Interviewer: The site on this ABC transporter permease from Alphaproteobacteria mixes greasy strands, charged helix residues and loops with exposed backbone. A binder has to cover the nonpolar surface while compensating polar groups for the water they lose. Ours is a 64-residue minibinder.

The target sequence is: MTRSIYKVDPEQDFAFAVEFMEKPVGHHSAGLQRLLNLFRGEPLEGKYVLVCVKPHREWRLARLTGVRGKPVELVGDIRFTDLETAERAVFRLRWKEHTGQDLAIQ

The starting binder is: MSPEEQRLFDRVIAAVERQMGGEVTEQEKAELAQIFLALVHDQGGPSEALVPFHARKLIEYFLN

How should we read the comparisons?

Designer: Every structure and binding effect here, however plausible, is computed rather than measured. Each candidate is compared with the incumbent, the best design so far.

Interviewer: Take D42I+N64V. Binder D42, in helix 2, forms a salt bridge with target R94 and a backbone hydrogen bond to target R40. The binder's terminal N64 bonds to target G66's backbone. Is this candidate predicted to bind less well?

Designer: Yes, far less well, and it has no reliable placement. Losing polar side chains probably hurts, though neither substitution can be singled out.

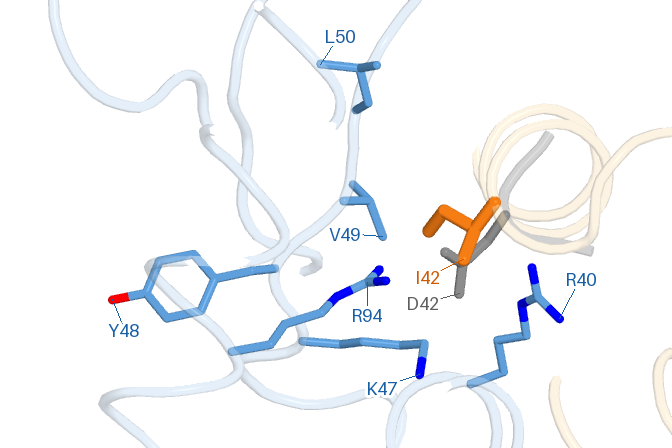
D42I laid onto the earlier pose, with the old side chain gray, the new one orange and target residues, including R40, K47 and R94, blue. These views use one predicted model apiece and draw its polar contacts as dashes; a bond that most other predictions lack is treated as absent in the text.

Interviewer: Binder E28, in helix 2, pairs with target R68. If we swap in E28K, does the modelled hold change?

Designer: It loosens greatly, leaving the pose uncertain. Lysine likely turns an attraction to that arginine into repulsion.

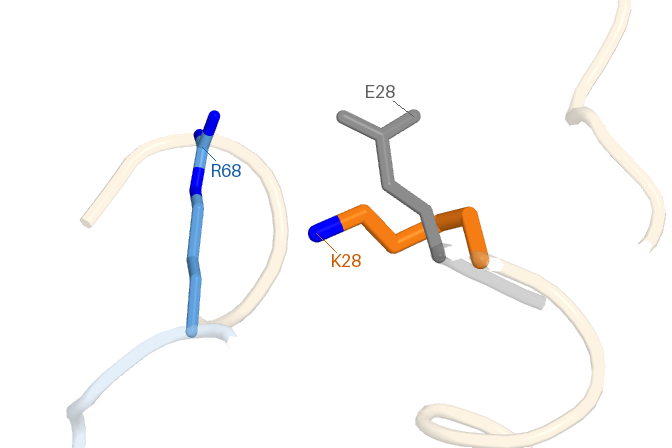
E28K beside target R68.

Interviewer: Binder F62, in helix 3, only grazes target R68. Describe the change in predicted affinity from F62L.

Designer: Predicted affinity rises, making this the incumbent. The backbone of binder L62 hydrogen-bonds to target R68. Binder Y61 gains contact with target G66 and a bond to target V67's backbone, while binder D42 adds a salt bridge to target K47. The smaller side chain may let helix 3 settle against the target loop.

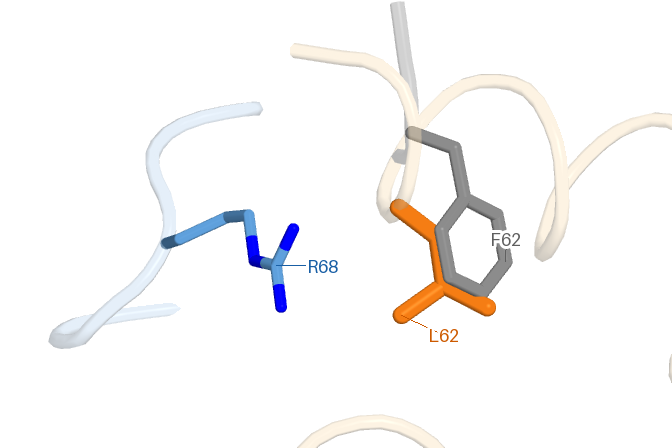
F62L beside target R68.

Interviewer: Binder Y61, in helix 3, lies against target G66, V67, R68 and P71, bonding to that valine's backbone. Does Y61D weaken or strengthen predicted binding?

Designer: It weakens it sharply, and no dependable pose emerges. Aspartate presumably lacks both the ring's broad surface and the reach to make that bond.

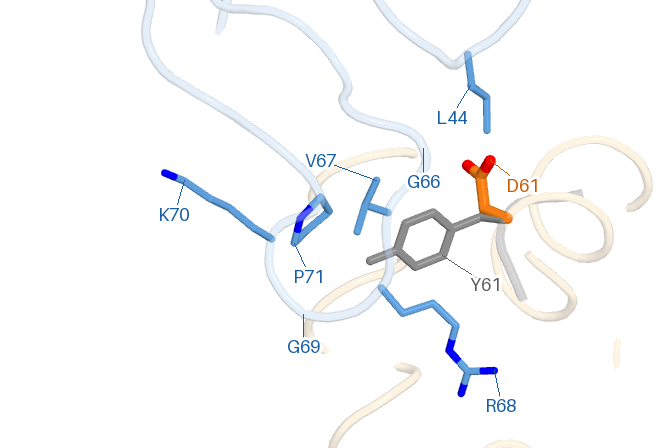
Y61D laid onto the earlier pose, near target L44 and G66 through P71.

Interviewer: Binder V16, in helix 1, makes no lasting target contact. Is V16A expected to bind less well than the incumbent?

Designer: No, about as well. Alanine also stays clear of the target. The bridge from binder D42 to target K47 disappears, suggesting it is dispensable. The substitution isn't kept.

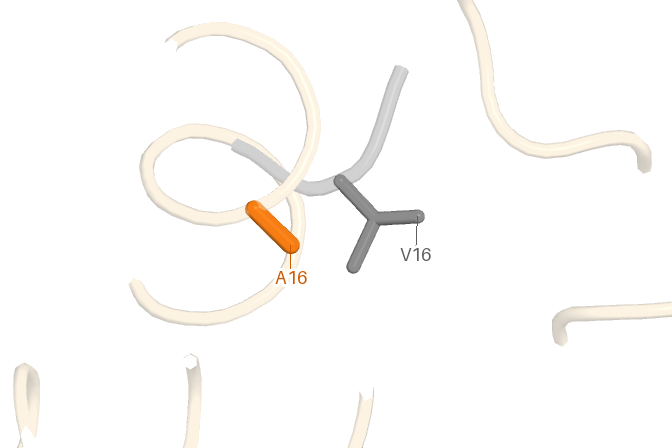
V16A, with no target residue close enough to draw.

Interviewer: In helix 2, binder E31 touches target G69 and P71 and bonds to the glycine's backbone. Binder H41 touches target L50 and hydrogen-bonds to target E87. With E31V+H41Y, does the binder hold on any differently?

Designer: It is predicted to lose much of its hold, and its position is unresolved. Valine cannot make glutamate's hydrogen bond, and tyrosine may crowd its site, so either could be responsible.

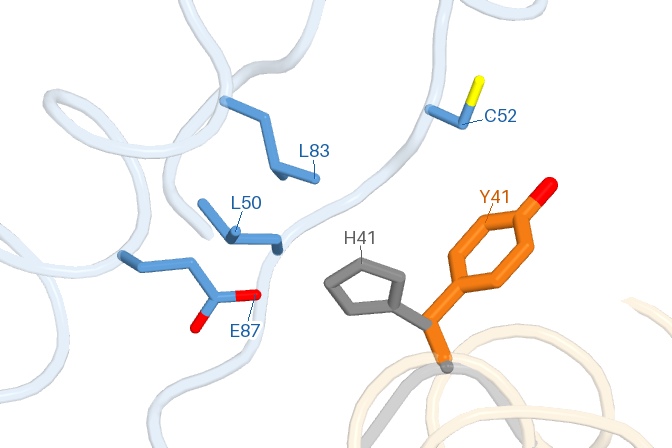
H41Y laid onto the earlier pose, near target L50, C52, L83 and E87.

Interviewer: Y61L replaces the binder tyrosine resting on the target's G66 to P71 loop. What happens to predicted affinity?

Designer: It falls steeply, with no trustworthy pose. Hydrophobic character alone seems insufficient here, since leucine lacks both the flat ring and the hydroxyl.

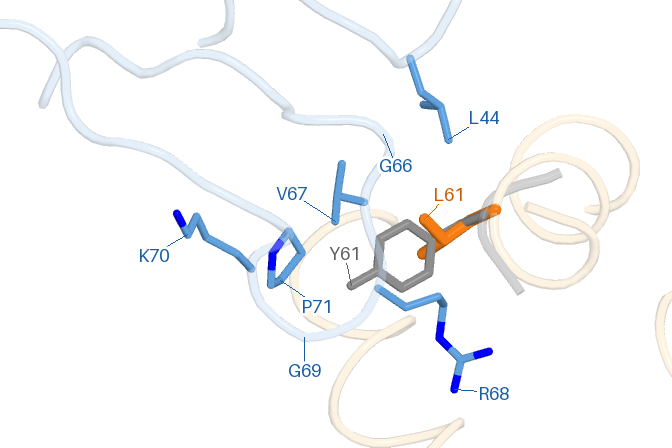
Y61L with target L44 and G66 through P71.

Interviewer: In the incumbent, binder K57 in helix 3 leans on target L44. Does K57R weaken or strengthen binding?

Designer: It strengthens predicted binding and is carried forward. Arginine keeps that contact and hydrogen-bonds to the backbone of target R40 and E42. Its branched tip probably suits those exposed carbonyls.

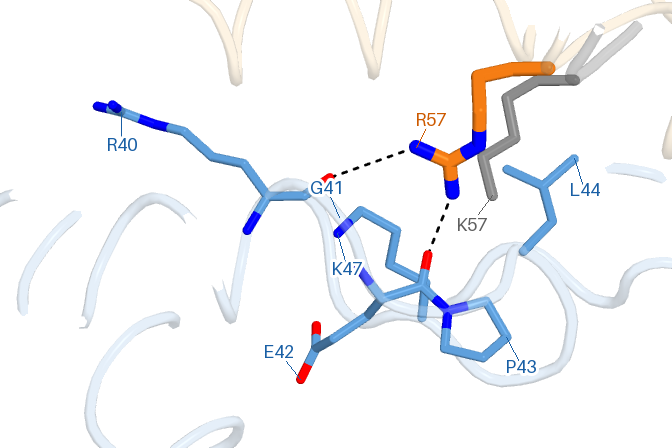
K57R with target R40, E42 and L44.

Interviewer: Binder A30, in helix 2, has no regular partner on the target. Does A30E bind less well in the predictions?

Designer: No, about equally well. Glutamate finds no partner either, which may be why its charge matters little. The incumbent stays.

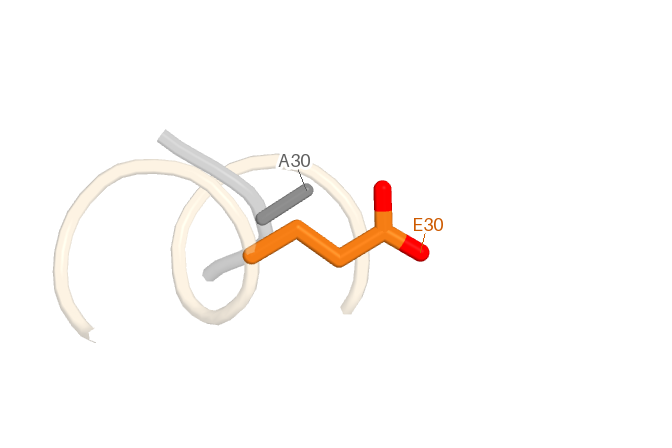
A30E, with no target residue within drawing range.

Interviewer: Binder R57 now touches target L44 and bonds to the backbone of target R40 and E42. Does swapping in R57N change the hold?

Designer: Yes, the computed hold is far weaker, and the placement is doubtful. Asparagine can donate hydrogen bonds, but it is uncharged and probably too short.

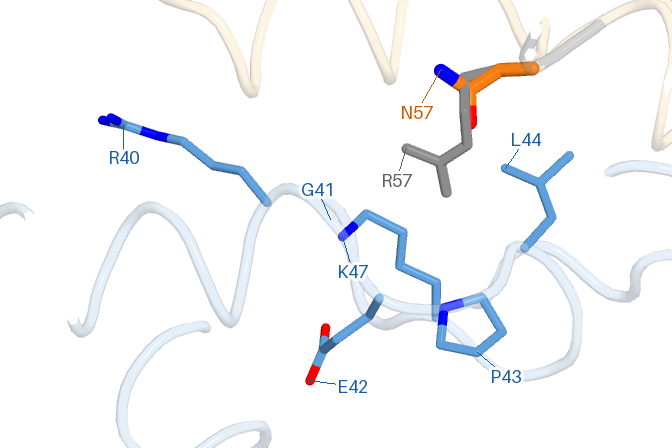
R57N laid onto the earlier pose, near target R40, E42 and L44.

Interviewer: H41I+R57K changes that same arginine and the binder histidine contacting target L50 and E87. Describe the effect on predicted affinity.

Designer: It rises, and this becomes the incumbent. Binder I41 gives up the bond to target E87 but covers target L50, V51 and C52. Binder K57 touches target L44 and bonds to the backbone of target G41 and E42. Elsewhere, binder Q43 meets target R40, and target L44 gains a backbone bond from binder E60 while losing contact with binder L39.

Because lysine is restored, only H41I separates this candidate from the lower-ranked F62L design. That points to isoleucine, which plausibly suits the nonpolar strand better.

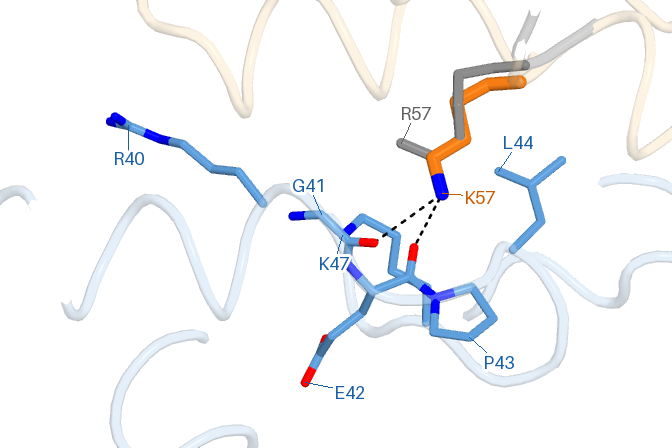
R57K with target G41, E42 and L44.

Interviewer: Binder G22 sits in a loop without persistent target contact. Does G22R weaken or strengthen modelled binding?

Designer: Neither, and it isn't adopted. Arginine stays off the interface. Binder E31 gains a salt bridge to target R68, and binder Y61 a bond to target G69's backbone, without evident benefit.

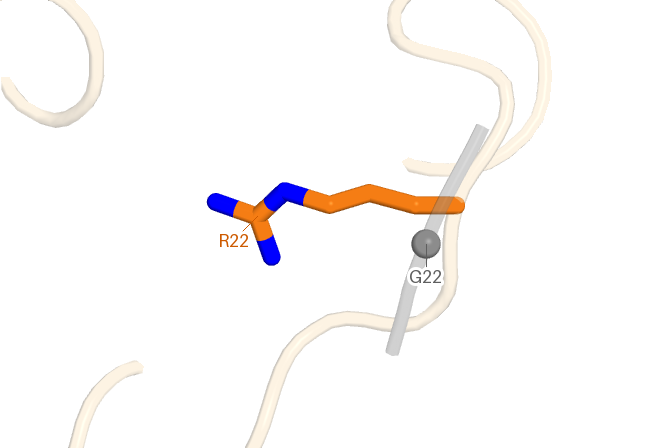
G22R, with no target residue near enough to show.

Interviewer: Consider A30E on this incumbent, where binder A30 still lacks a target partner. Is it predicted to bind less well?

Designer: No, much the same. Glutamate again makes no stable contact, so the position appears tolerant. Alanine stays.

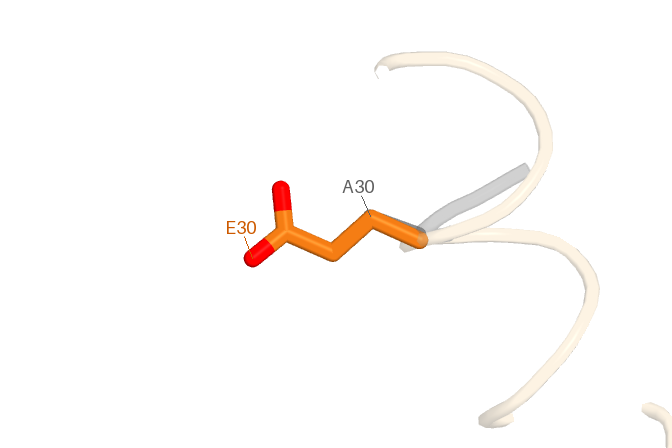
A30E, without any target residue close enough to appear.

Interviewer: Y61S removes the binder ring lying along target G66, V67, R68 and P71. Does the predicted hold differ?

Designer: Yes, it is far weaker. Serine merely brushes target L44 and R68, the binder shifts, and binder Q34 leaves target P71. A hydroxyl apparently achieves little without the ring to fill the space and carry it outward.

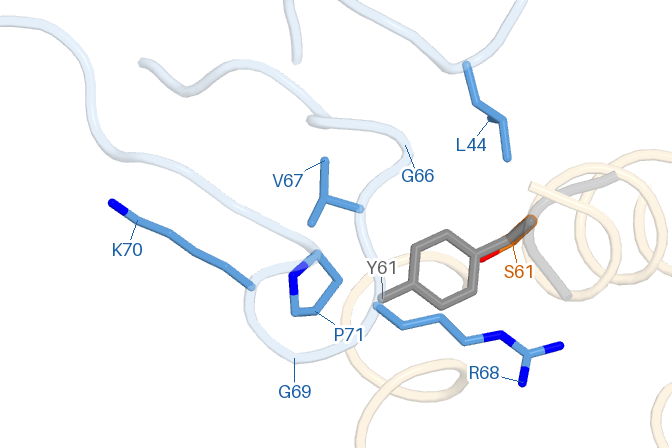
Y61S with target L44 and G66 through P71.

Interviewer: E31D shortens the binder glutamate that touches target G69 and P71 and bonds to the glycine's backbone. How does predicted affinity respond?

Designer: It drops sharply. Aspartate retains only the contact with target P71. Binder I35 gains contact with target L64, and binder Y61 bonds to target G69's backbone, but these don't compensate. With charge unchanged, reach is the likely issue.

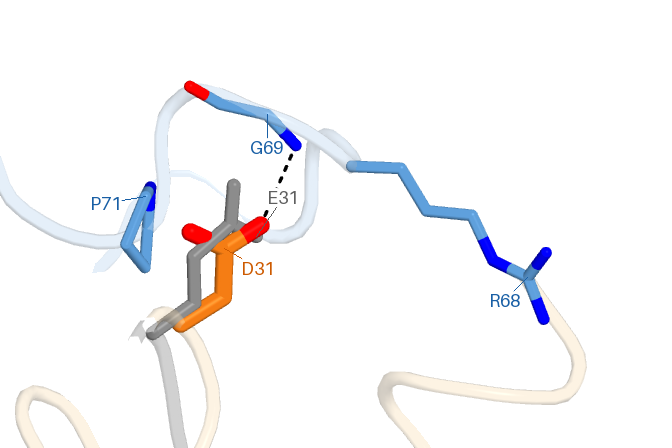
E31D with target R68, G69 and P71.

Interviewer: E31F+Y61N replaces the binder residues bonded to the backbone of target G69 and V67. Does it weaken or strengthen binding?

Designer: Predicted binding weakens greatly, with no convincing pose. Both positions probably lose their fit to the loop, though their shares of the loss can't be separated.

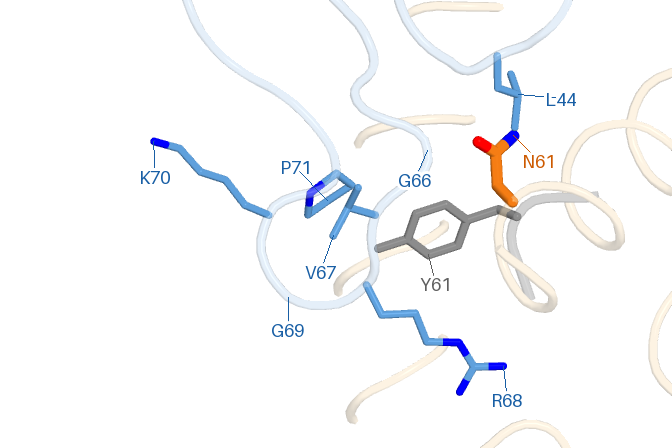
Y61N laid onto the earlier pose, near target G66 through P71.

Interviewer: Binder K57 rests against target L44 and bonds to the backbone of target G41 and E42. Is K57A expected to bind less well?

Designer: Yes, far less well. Alanine scarcely reaches target L44, and the pose moves. Binder E60 loses its bond and contact with that leucine, and binder L39 parts from target K47. A long, positive side chain seems to brace this region.

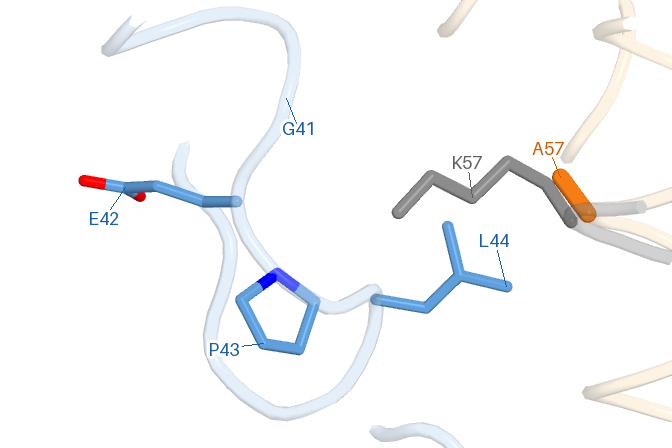
K57A with target G41, E42, P43 and L44.

Interviewer: Binder Q43, in helix 2, touches target R40, while the binder's own L50, in a loop, has no consistent target contact. Does Q43R+L50N alter the modelled hold?

Designer: Not really. Binder R43 still touches target R40, and binder N50 remains uninvolved. That contact apparently doesn't require glutamine. Neither substitution is kept.

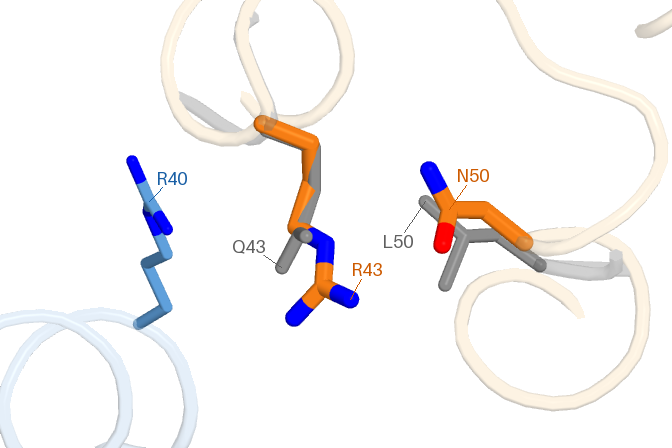
Q43R+L50N with target R40.

Interviewer: In helix 2, binder L39 touches target K47, and binder D42 bridges to target K47 and R94, with a backbone bond to target R40. Describe predicted affinity after L39H+D42A.

Designer: It falls a long way, and the binder sits differently. Binder H39 meets target V51 and C52, bonding to the cysteine's backbone, while binder A42 touches target V53. Lost charge pairing may contribute, but neither substitution is isolated.

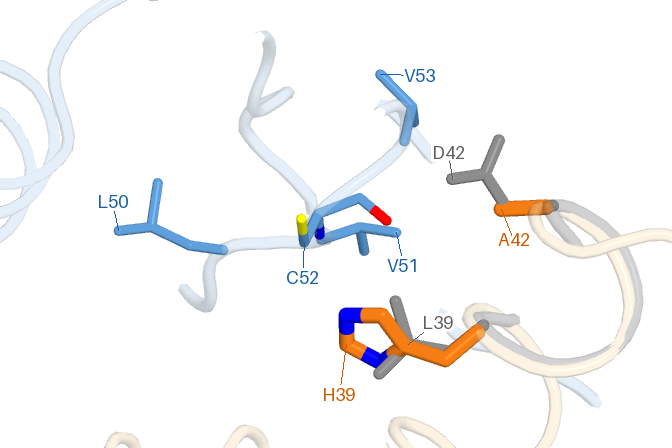
L39H+D42A with the old binder laid onto the new pose, near target L50, V51, C52 and V53.

Interviewer: Which design comes out best overall?

Designer: The one carrying H41I+F62L, with lysine back at binder position 57. It is predicted to bind far better than the start, and its interface is modelled with confidence.

Its sequence is: MSPEEQRLFDRVIAAVERQMGGEVTEQEKAELAQIFLALVIDQGGPSEALVPFHARKLIEYLLN

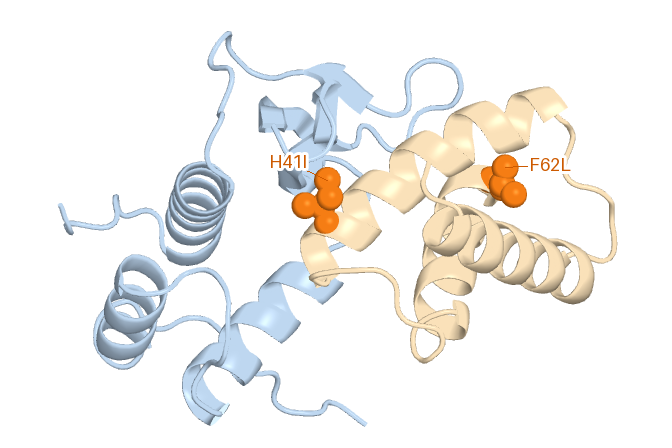
The final complex, with the target pale blue, the binder pale orange and the side chains changed by H41I+F62L as orange spheres.

Interviewer: What does this target want from a binder?

Designer: Along the target's G66 to P71 loop, the predictions favor an acid at binder position 28 facing target R68, glutamate's full reach at 31, tyrosine at 61, and leucine over phenylalanine at 62. At binder position 41 they favor nonpolar isoleucine against the target's L50 to C52 strand. At binder position 57 they favor lysine or arginine, long enough to lie against target L44 and bond to the nearby backbone. Binder D42, facing target R94, and binder L39 and N64 look worth keeping, although that evidence comes only from paired substitutions.

The predictions disfavor reversing the charge at binder position 28, shortening 31 or 57, and giving up the tyrosine at 61. The substitutions away from the interface, at binder positions 16, 22, 30 and 50, appear tolerated but bring no predicted gain.